Scientist: The site on this DUF6916 family protein, from Methylovulum miyakonense, mixes greasy side chains with charged and polar ones. How does a helical minibinder cover the former without stranding the latter?

The target is: MLDTVCAQNFNPHIGKACRLSHPDGLSFDLVIDSVTETPKLQRPQDIRTPFSVLLTGDLTASFHLGTFTIEVDGATFLSDVYIERVAPPWGLEPDKAFYQIIFN

The starting binder is: GVDLNKAKQALKDLLNELGLKPKYKKKVEKLLDKIGKVAEEYDDLADKIHGYRDILNGLREVAAEADPEDVAKIAIIRYTFNSVINQMIDELN

A model of the two together, with the target as the first chain:
Amino acid sequence: MLDTVCAQNFNPHIGKACRLSHPDGLSFDLVIDSVTETPKLQRPQDIRTPFSVLLTGDLTASFHLGTFTIEVDGATFLSDVYIERVAPPWGLEPDKAFYQIIFN
Amino acid sequence: GVDLNKAKQALKDLLNELGLKPKYKKKVEKLLDKIGKVAEEYDDLADKIHGYRDILNGLREVAAEADPEDVAKIAIIRYTFNSVINQMIDELN
């Protein structure tokens, strides 16, 4: 379940390519760029530290948003993950497409 | 830091320029109106961010029912709003 995914699950994959598969048959190749935890957003009822994942991709093969299965190293890593395009983070060059996954 | 009243107005101006079908424009505008309510209701930055992410989730739901042209327009609104939220998270961290 996505509810039990933690930042630690992504840590071994930082810097790796991944493939996003959409039920419609579309796929996209991204790189898992970084994972950022925000402990100050954690409420007493939350079962994990909130975090976000930044991914990058080619500007010429981009998408706005979607729900995908993520493959890493040829194996399914996560399913039903909502991923959306975001503005380049502060200080980064806009020569790539940037995407975000939010885990509350 | 972030001026939420300016951000809300910029998002509403953008919404008026995008040419969404009236059905989706109305739903998006109602969600954007909540930005001001969240900003006034909570003093704590973390509580505000949670409120704004709920608005993002609402926008996701509108996009899920829209055709591809309108999805792209809603995505522009989400893209812009999420950049503001990410700046707030950077301030929190």
């Amino acid at each position: 379940m996505l509810d039990t995914v933690c930042a630690q699950n992504f840590n071994p994959h930082i810097g790796k390519a991944c493939r996003l598969s959409h039920p419609d048959g579309l796929s996209f190749d991204l790189v898992i760029d970084s994972v950022t935890e925000t402990p100050k957003l954690q409420r007493p009822q939350d079962i994990r530290t909130p975090f976000s994942v930044l991914l990058t991709g080619d500007l010429t093969a981009s998408f706005h948003l979607g729900t995908f299965t993520i493959e890493v190293d040829g194996a399914t890593f996560l399913s039903d993950v909502y991923i959306e395009r975001v503005a380049p983070p502060w200080g980064l060059e806009p020569d790539k497409a940037f995407y975000q996954i939010i885990f509350n | 830091g972030v001026d939420l009243n300016k951000a809300k107005q910029a998002l509403k101006d953008l919404l008026n320029e995008l040419g969404l079908k009236p059905k989706y424009k109305k739903k998006v505008e109602k969600l954007l109106d909540k930005i001001g309510k969240v900003a006034e209701e909570y003093d704590d930055l973390a509580d505000k961010i949670h409120g704004y992410r709920d608005i993002l989730n609402g926008l996701r739901e509108v996009a899920a029912e829209a055709d591809p042209e309108d999805v792209a327009k809603i995505a522009i609104i989400r893209y812009t709003f999420n950049s503001v939220i990410n700046q707030m998270i950077d301030e929190l961290n």

Colleague: Its third and fourth helices face the site, reaching from the target's Leu41 across Ile102 and Tyr82 to Leu65. Every structure and outcome here is computed, with no affinity measurements behind it. Swaps are always in the binder, the residues they touch are the target's unless I say otherwise, and the baseline is the best design so far.

Scientist: Take Tyr79 to Glu with Asn93 to Met. Tyr79 lies against Arg85, Val86 and Ala87, and the terminal Asn93 hydrogen-bonds to Thr38. Is this variant predicted to improve on the start?

Colleague: Yes, and it becomes the baseline. Glu79 keeps only Arg85, while Met93 lies along Thr38 and Lys40. An acid near arginine or methionine's longer reach could help, but the effects can't be separated.

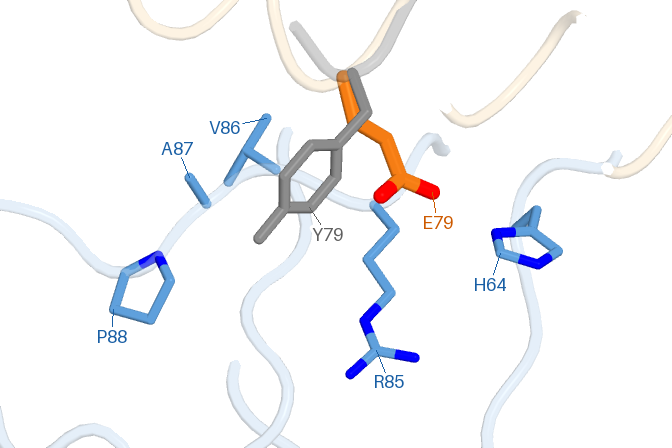
Tyr79 to Glu near the target's Arg85, Val86 and Ala87, with the old side chain gray, the new one orange and target residues blue. The close-ups each come from a single predicted structure, whose polar contacts are dashed; the text counts only contacts that most of the models share.

Scientist: What do Gln87 to Ile and Ile89 to Val do to predicted affinity? Gln87 has no lasting contact, and Ile89 rests on Leu41.

Colleague: They leave it about the same, so the baseline stays. Ile87 finds no partner, Val89 only grazes Thr38, and binder Met93 leaves Lys40. A slightly smaller hydrophobe at 89 seems tolerable.

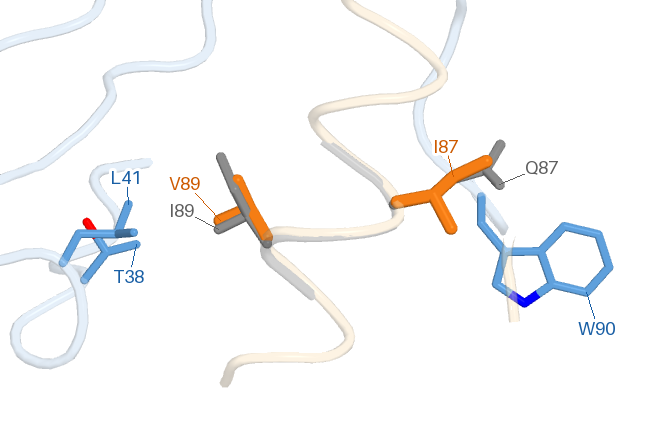
Ile89 to Val and Gln87 to Ile, with the target's Thr38, Leu41 and Trp90.

Scientist: Arg53 covers Ile102 and hydrogen-bonds to Asn104, while Ala75 sits against His64. Claim: with Arg53 to Leu and Ala75 to Ser, predicted binding is about equal. True or false?

Colleague: False; it is far worse. Ser75 keeps His64, but Leu53 hardly reaches its partners, and binder Arg78 loses its hydrogen bond to Tyr82. Leucine may be too short.

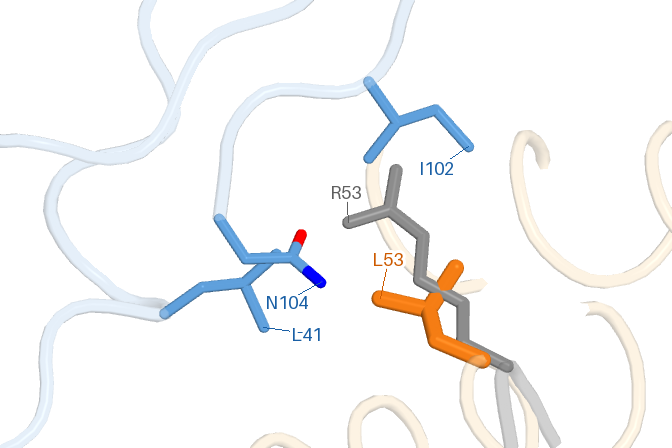
Arg53 to Leu, with the target's Leu41, Ile102 and Asn104.

Scientist: Is Ser83 to Tyr with Met93 to Asp a predicted improvement? Ser83 brushes Ala87, and Met93 lies along Thr38 and Lys40.

Colleague: No, a step backward. Tyr83 settles against Ala87, but Asp93 only skims Lys40. A short acid may be a poor replacement for methionine's contact surface.

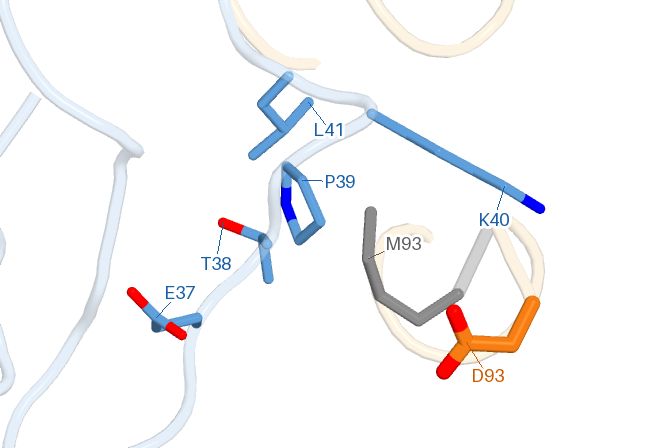
Met93 to Asp, with the target's Glu37, Thr38 and Lys40.

Scientist: His50 touches Leu41 and Arg43 and hydrogen-bonds to Leu41's backbone, while Glu79 meets Arg85. What do His50 to Leu and Glu79 to Ile do?

Colleague: They reduce predicted affinity. Leu50 keeps both neighbors and bonds to Arg43 through its backbone, Ile79 adds Val86, and binder Asp54 pairs with Arg43. Leucine's side chain cannot hydrogen-bond to Leu41, however, which may outweigh those gains.

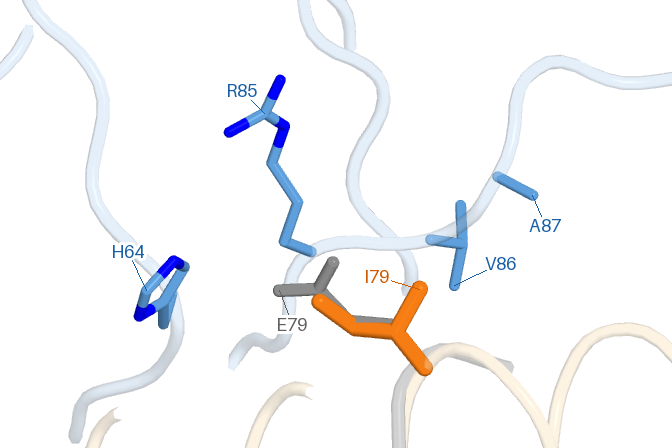
Glu79 to Ile, with the target's Arg85, Val86 and Ala87.

Scientist: Asn82 hydrogen-bonds to Glu84 and Gln100, and Asn86 to Gln100. Claim: Asn82 to Ser with Asn86 to His leaves predicted binding unchanged.

Colleague: False; it weakens. Ser82 just grazes Val86 and Gln100, and His86 has no stable partner. The amides probably have the length and geometry this polar patch needs.

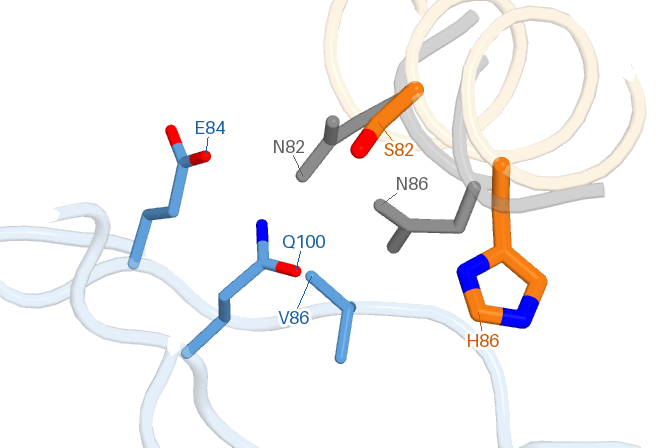
Asn82 to Ser and Asn86 to His, with the target's Glu84, Val86 and Gln100.

Scientist: Arg78 hydrogen-bonds to Tyr82 and forms a salt bridge with Glu84, while Met93 touches Thr38 and Lys40. Is Arg78 to Ile with Met93 to Gln predicted to beat the baseline?

Colleague: Yes, and both swaps carry forward. Ile78 lightly touches Leu65, Tyr82 and Glu84, and Gln93 brushes Thr36, Glu37 and Thr38. Binder Asn82 loses its bond to Gln100, but binder Arg60 takes over the salt bridge with Glu84. That may make Arg78 dispensable, though the contacts don't fully explain the gain.

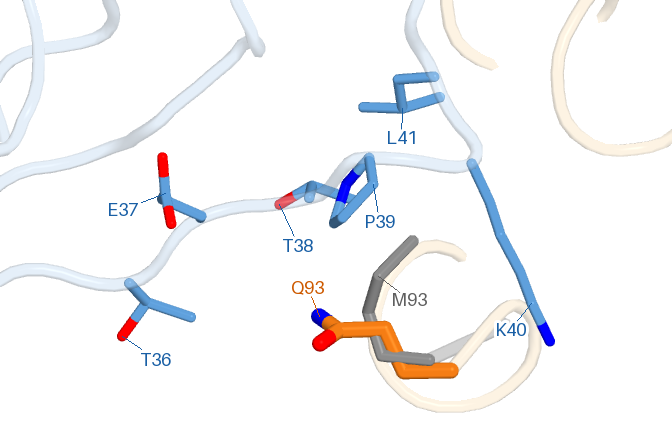
Met93 to Gln, with the target's Thr36, Glu37, Thr38 and Lys40.

Scientist: What about His50 to Asp with Glu79 to Asp? His50 holds Leu41's backbone, and Glu79 now rests on Val86.

Colleague: Predicted affinity drops sharply. The model finds no reliable placement for the binder, so there are no contacts to interpret. As a guess, a negative aspartate cannot replace histidine as a hydrogen-bond donor.

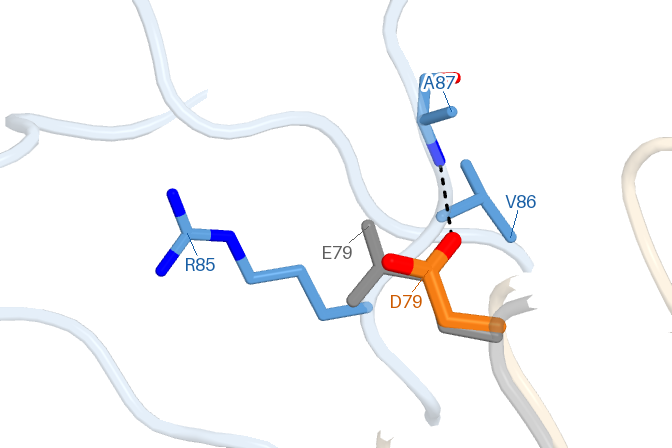
Glu79 to Asp, with the target's Arg85, Val86 and Ala87.

Scientist: Arg53 still engages Ile102 and Asn104, and Gln93 brushes the stretch around Thr38. Claim: Arg53 to Leu with Gln93 to Thr is predicted to match the baseline.

Colleague: False; it does worse. Leu53 reaches both partners this time, but without the hydrogen bond, and Thr93 only skims Thr38. Leucine may offer too little surface to repay the lost bond.

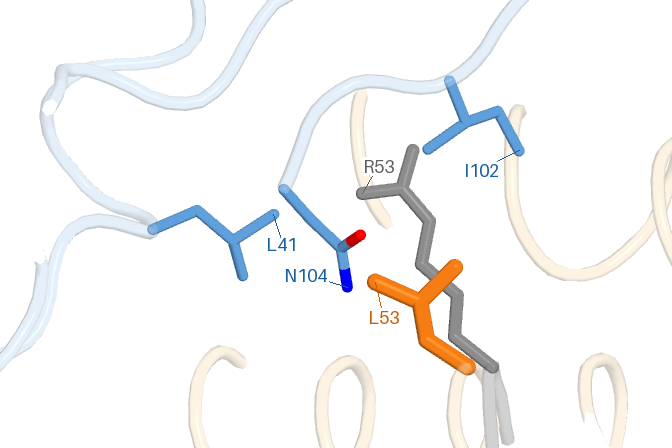
Arg53 to Leu, with the target's Leu41, Ile102 and Asn104.

Scientist: Ala75 sits against His64, and Ile78 lightly touches Leu65, Tyr82 and Glu84. Is Ala75 to Ile with Ile78 to Leu a predicted improvement?

Colleague: No, a large step backward. Ile75 adds Leu65, Leu78 only grazes Glu84, and binder Glu79 leaves Val86 to bond with His64. Extra bulk at 75 may shift the helix.

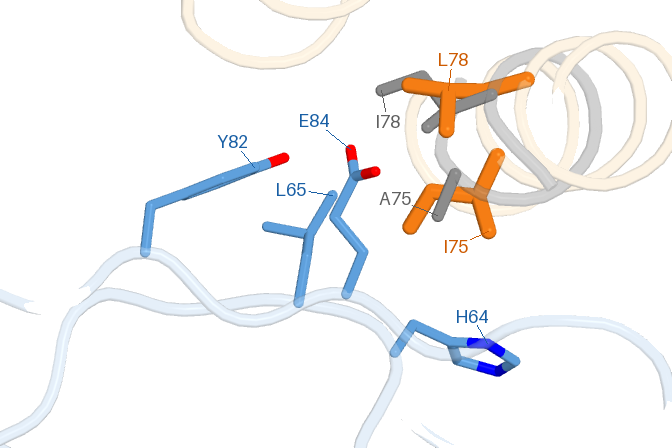
Ala75 to Ile and Ile78 to Leu, with the target's His64, Leu65, Tyr82 and Glu84.

Scientist: What do His50 to Leu and Arg53 to Val do? The old side chains hydrogen-bond to Leu41's backbone and Asn104, respectively.

Colleague: They lower predicted affinity. Both bonds go, and Val53 abandons Ile102, merely brushing Arg43. Leu50's backbone bond and binder Asp54's salt bridge to Arg43 reappear, but apparently don't compensate.

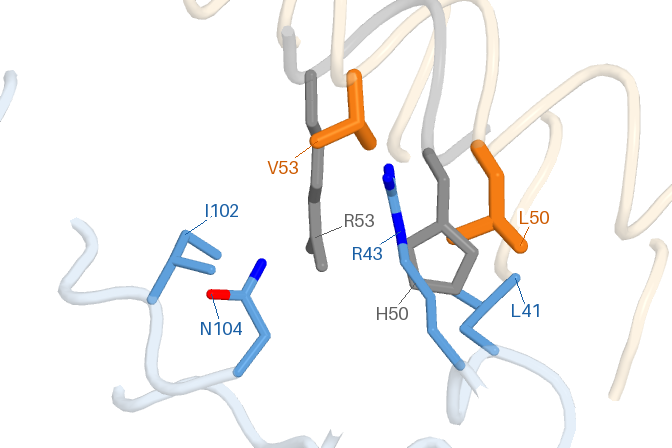
His50 to Leu and Arg53 to Val, with the target's Leu41, Arg43, Ile102 and Asn104.

Scientist: Glu79 rests on Val86, and Gln93 skims Thr36 through Thr38. Claim: Glu79 to Asp with Gln93 to Glu makes little predicted difference.

Colleague: False; the variant is far worse. Asp79 keeps Val86 and bonds to Ala87's backbone, while Glu93 just grazes Lys40. The contacts don't explain so large a loss, though target Glu37 might repel an acid at 93.

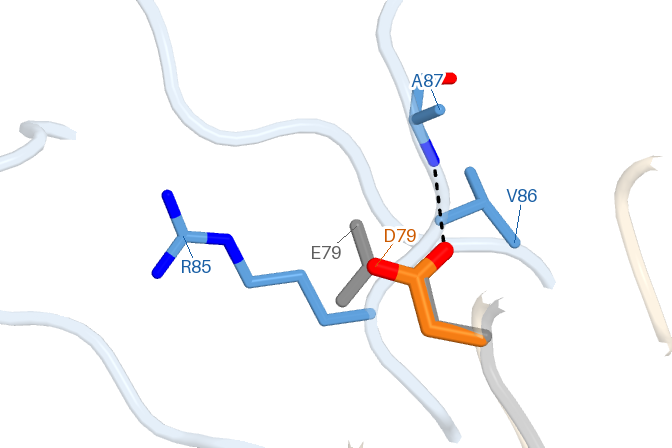
Glu79 to Asp, with the target's Arg85, Val86 and Ala87.

Scientist: Ala46 has slight contact with Lys40 and Leu41, and Ala72 with His64. Is Ala46 to Glu with Ala72 to Ser predicted to help?

Colleague: No, it is roughly equal, and the baseline stays. Glu46 leans on Leu41, and Ser72 still only brushes His64. These look like forgiving rim positions.

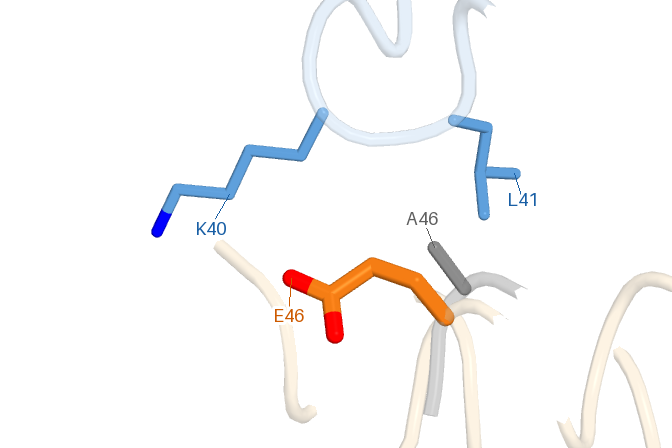
Ala46 to Glu, with the target's Lys40 and Leu41.

Scientist: Arg60 lies against Tyr82 and pairs with Glu84, while Glu79 touches Val86. What do Arg60 to Tyr and Glu79 to Lys do?

Colleague: They greatly reduce predicted affinity. Tyr60 touches both partners and hydrogen-bonds to Glu84, and Lys79 reaches Val86 and Ala87. Charge is the likely cause, since the salt bridge disappears and a cation arrives near target Arg85.

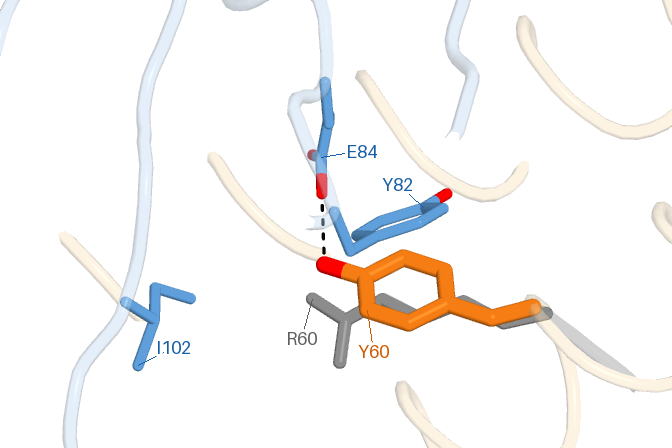
Arg60 to Tyr, with the target's Tyr82, Glu84 and Ile102.

Scientist: His50 bonds to Leu41's backbone, and Arg53 spans Ile102 and Asn104. Claim: His50 to Asn with Arg53 to Tyr is predicted to bind about as well as the baseline.

Colleague: True, so the baseline stays. Asn50 preserves that backbone bond, and Tyr53 covers Ile102 and Asn104. An amide can apparently stand in for histidine, and a ring's broad face may offset arginine's lost hydrogen bond.

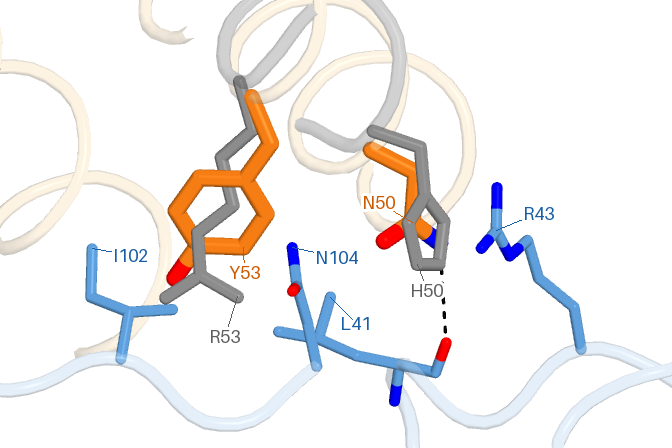
Arg53 to Tyr and His50 to Asn, with the target's Leu41, Arg43, Ile102 and Asn104.

Scientist: Is Ile78 to Glu with Gln93 to His a predicted improvement? Both old residues make light contacts, Ile78 around Tyr82 and Glu84, and Gln93 around Thr38.

Colleague: No, a large step backward. Glu78 hydrogen-bonds to Tyr82 and His93 to Thr38, but Glu78 sits close to target Glu84. Repulsion between the acids probably outweighs those bonds.

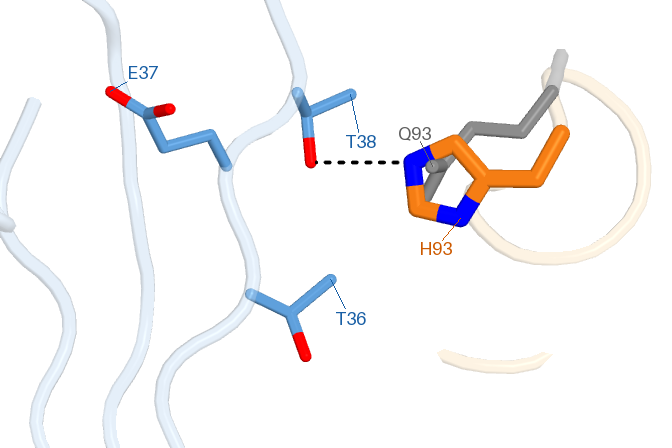
Gln93 to His, with the target's Thr36, Glu37 and Thr38.

Scientist: Ile89 and Leu92 both touch Leu41, and Leu92 also meets Lys40, with a backbone hydrogen bond. What do Ile89 to Ser and Leu92 to Ile do?

Colleague: They reduce predicted affinity. Ile92 keeps Lys40 and the bond but loses Leu41, and Ser89 scarcely reaches Thr38 or Leu41. Uncovering that leucine is the likely cost.

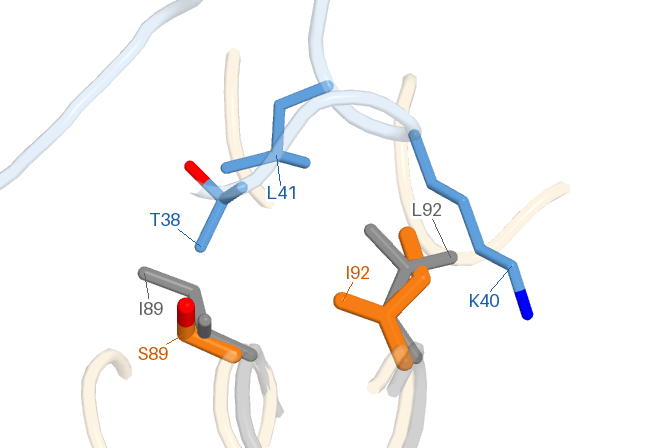
Leu92 to Ile and Ile89 to Ser, with the target's Thr38, Lys40 and Leu41.

Scientist: Ala72 brushes His64, and Ala75 rests against it. Claim: Ala72 to Glu with Ala75 to Trp leaves predicted binding about equal.

Colleague: False; it is worse. Glu72 hydrogen-bonds to His64, and Trp75 spreads over His64, Leu65 and Glu84. Yet binder Arg53 loses its bond to Asn104 and binder Arg60 leaves Tyr82, suggesting that the ring displaces the neighboring helix.

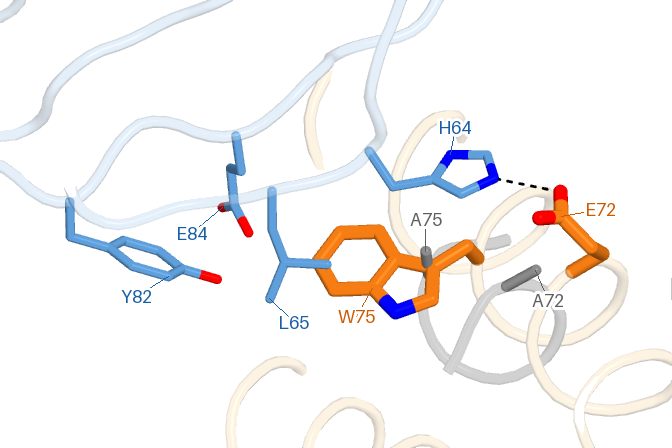
Ala75 to Trp and Ala72 to Glu, with the target's His64, Leu65, Tyr82 and Glu84.

Scientist: Arg53 covers Ile102 and bonds to Asn104, while Glu79 touches Val86. Is Arg53 to Trp with Glu79 to Met predicted to improve on the baseline?

Colleague: Yes, and both swaps are kept. Trp53 spans Leu41, Pro50, Ile102 and Asn104, and Met79 lies along Arg85, Val86 and Ala87. Binder Asn82 regains its bond to Gln100, and binder Gln93 bonds to Thr38. Broader nonpolar coverage probably helps, though neither swap can take sole credit.

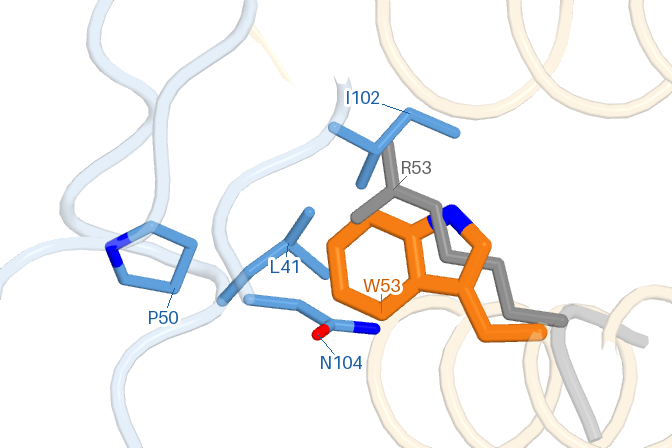
Arg53 to Trp, with the target's Leu41, Pro50, Ile102 and Asn104.

Scientist: Which design comes out best overall?

Colleague: That one, carrying Trp53, Ile78, Met79 and Gln93. It is predicted to bind far better than the start, with a confidently modelled interface.

Its sequence is: GVDLNKAKQALKDLLNELGLKPKYKKKVEKLLDKIGKVAEEYDDLADKIHGYWDILNGLREVAAEADPEDVAKIAIIIMTFNSVINQMIDELQ

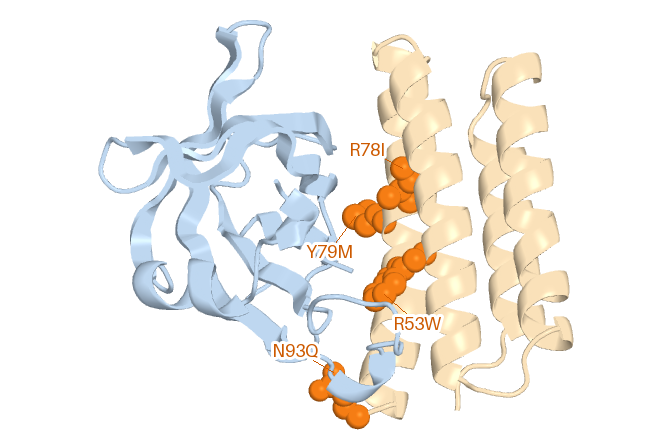
The final complex, with the target pale blue, the binder pale orange and side chains that differ from the start as orange spheres.

Scientist: So what does this target want from a binder?

Colleague: Because the swaps come in pairs, single-position preferences are inferences. The predictions favor surrounding target Leu41 with hydrophobes at binder positions 49, 89 and 92, plus a hydrogen-bond donor at 50, histidine or asparagine, for its backbone. At 53 they favor a large side chain over target Ile102, with tryptophan in the best design, and disfavor leucine or valine.

They also favor binder Arg60 paired with target Glu84, and binder Asn82 and Asn86 facing target Gln100. Near target His64 and Leu65, binder Val71 supplies nonpolar contact, and 75 is best left as alanine. Isoleucine suits 78, while long, flexible side chains suit 79 (methionine or glutamate) and 93 (glutamine or methionine).

The things to avoid are acids at 50, 78 and 93, aspartate or lysine at 79, and bulk at 75. Added contacts often accompany weaker predicted binding when charges clash or established contacts are lost.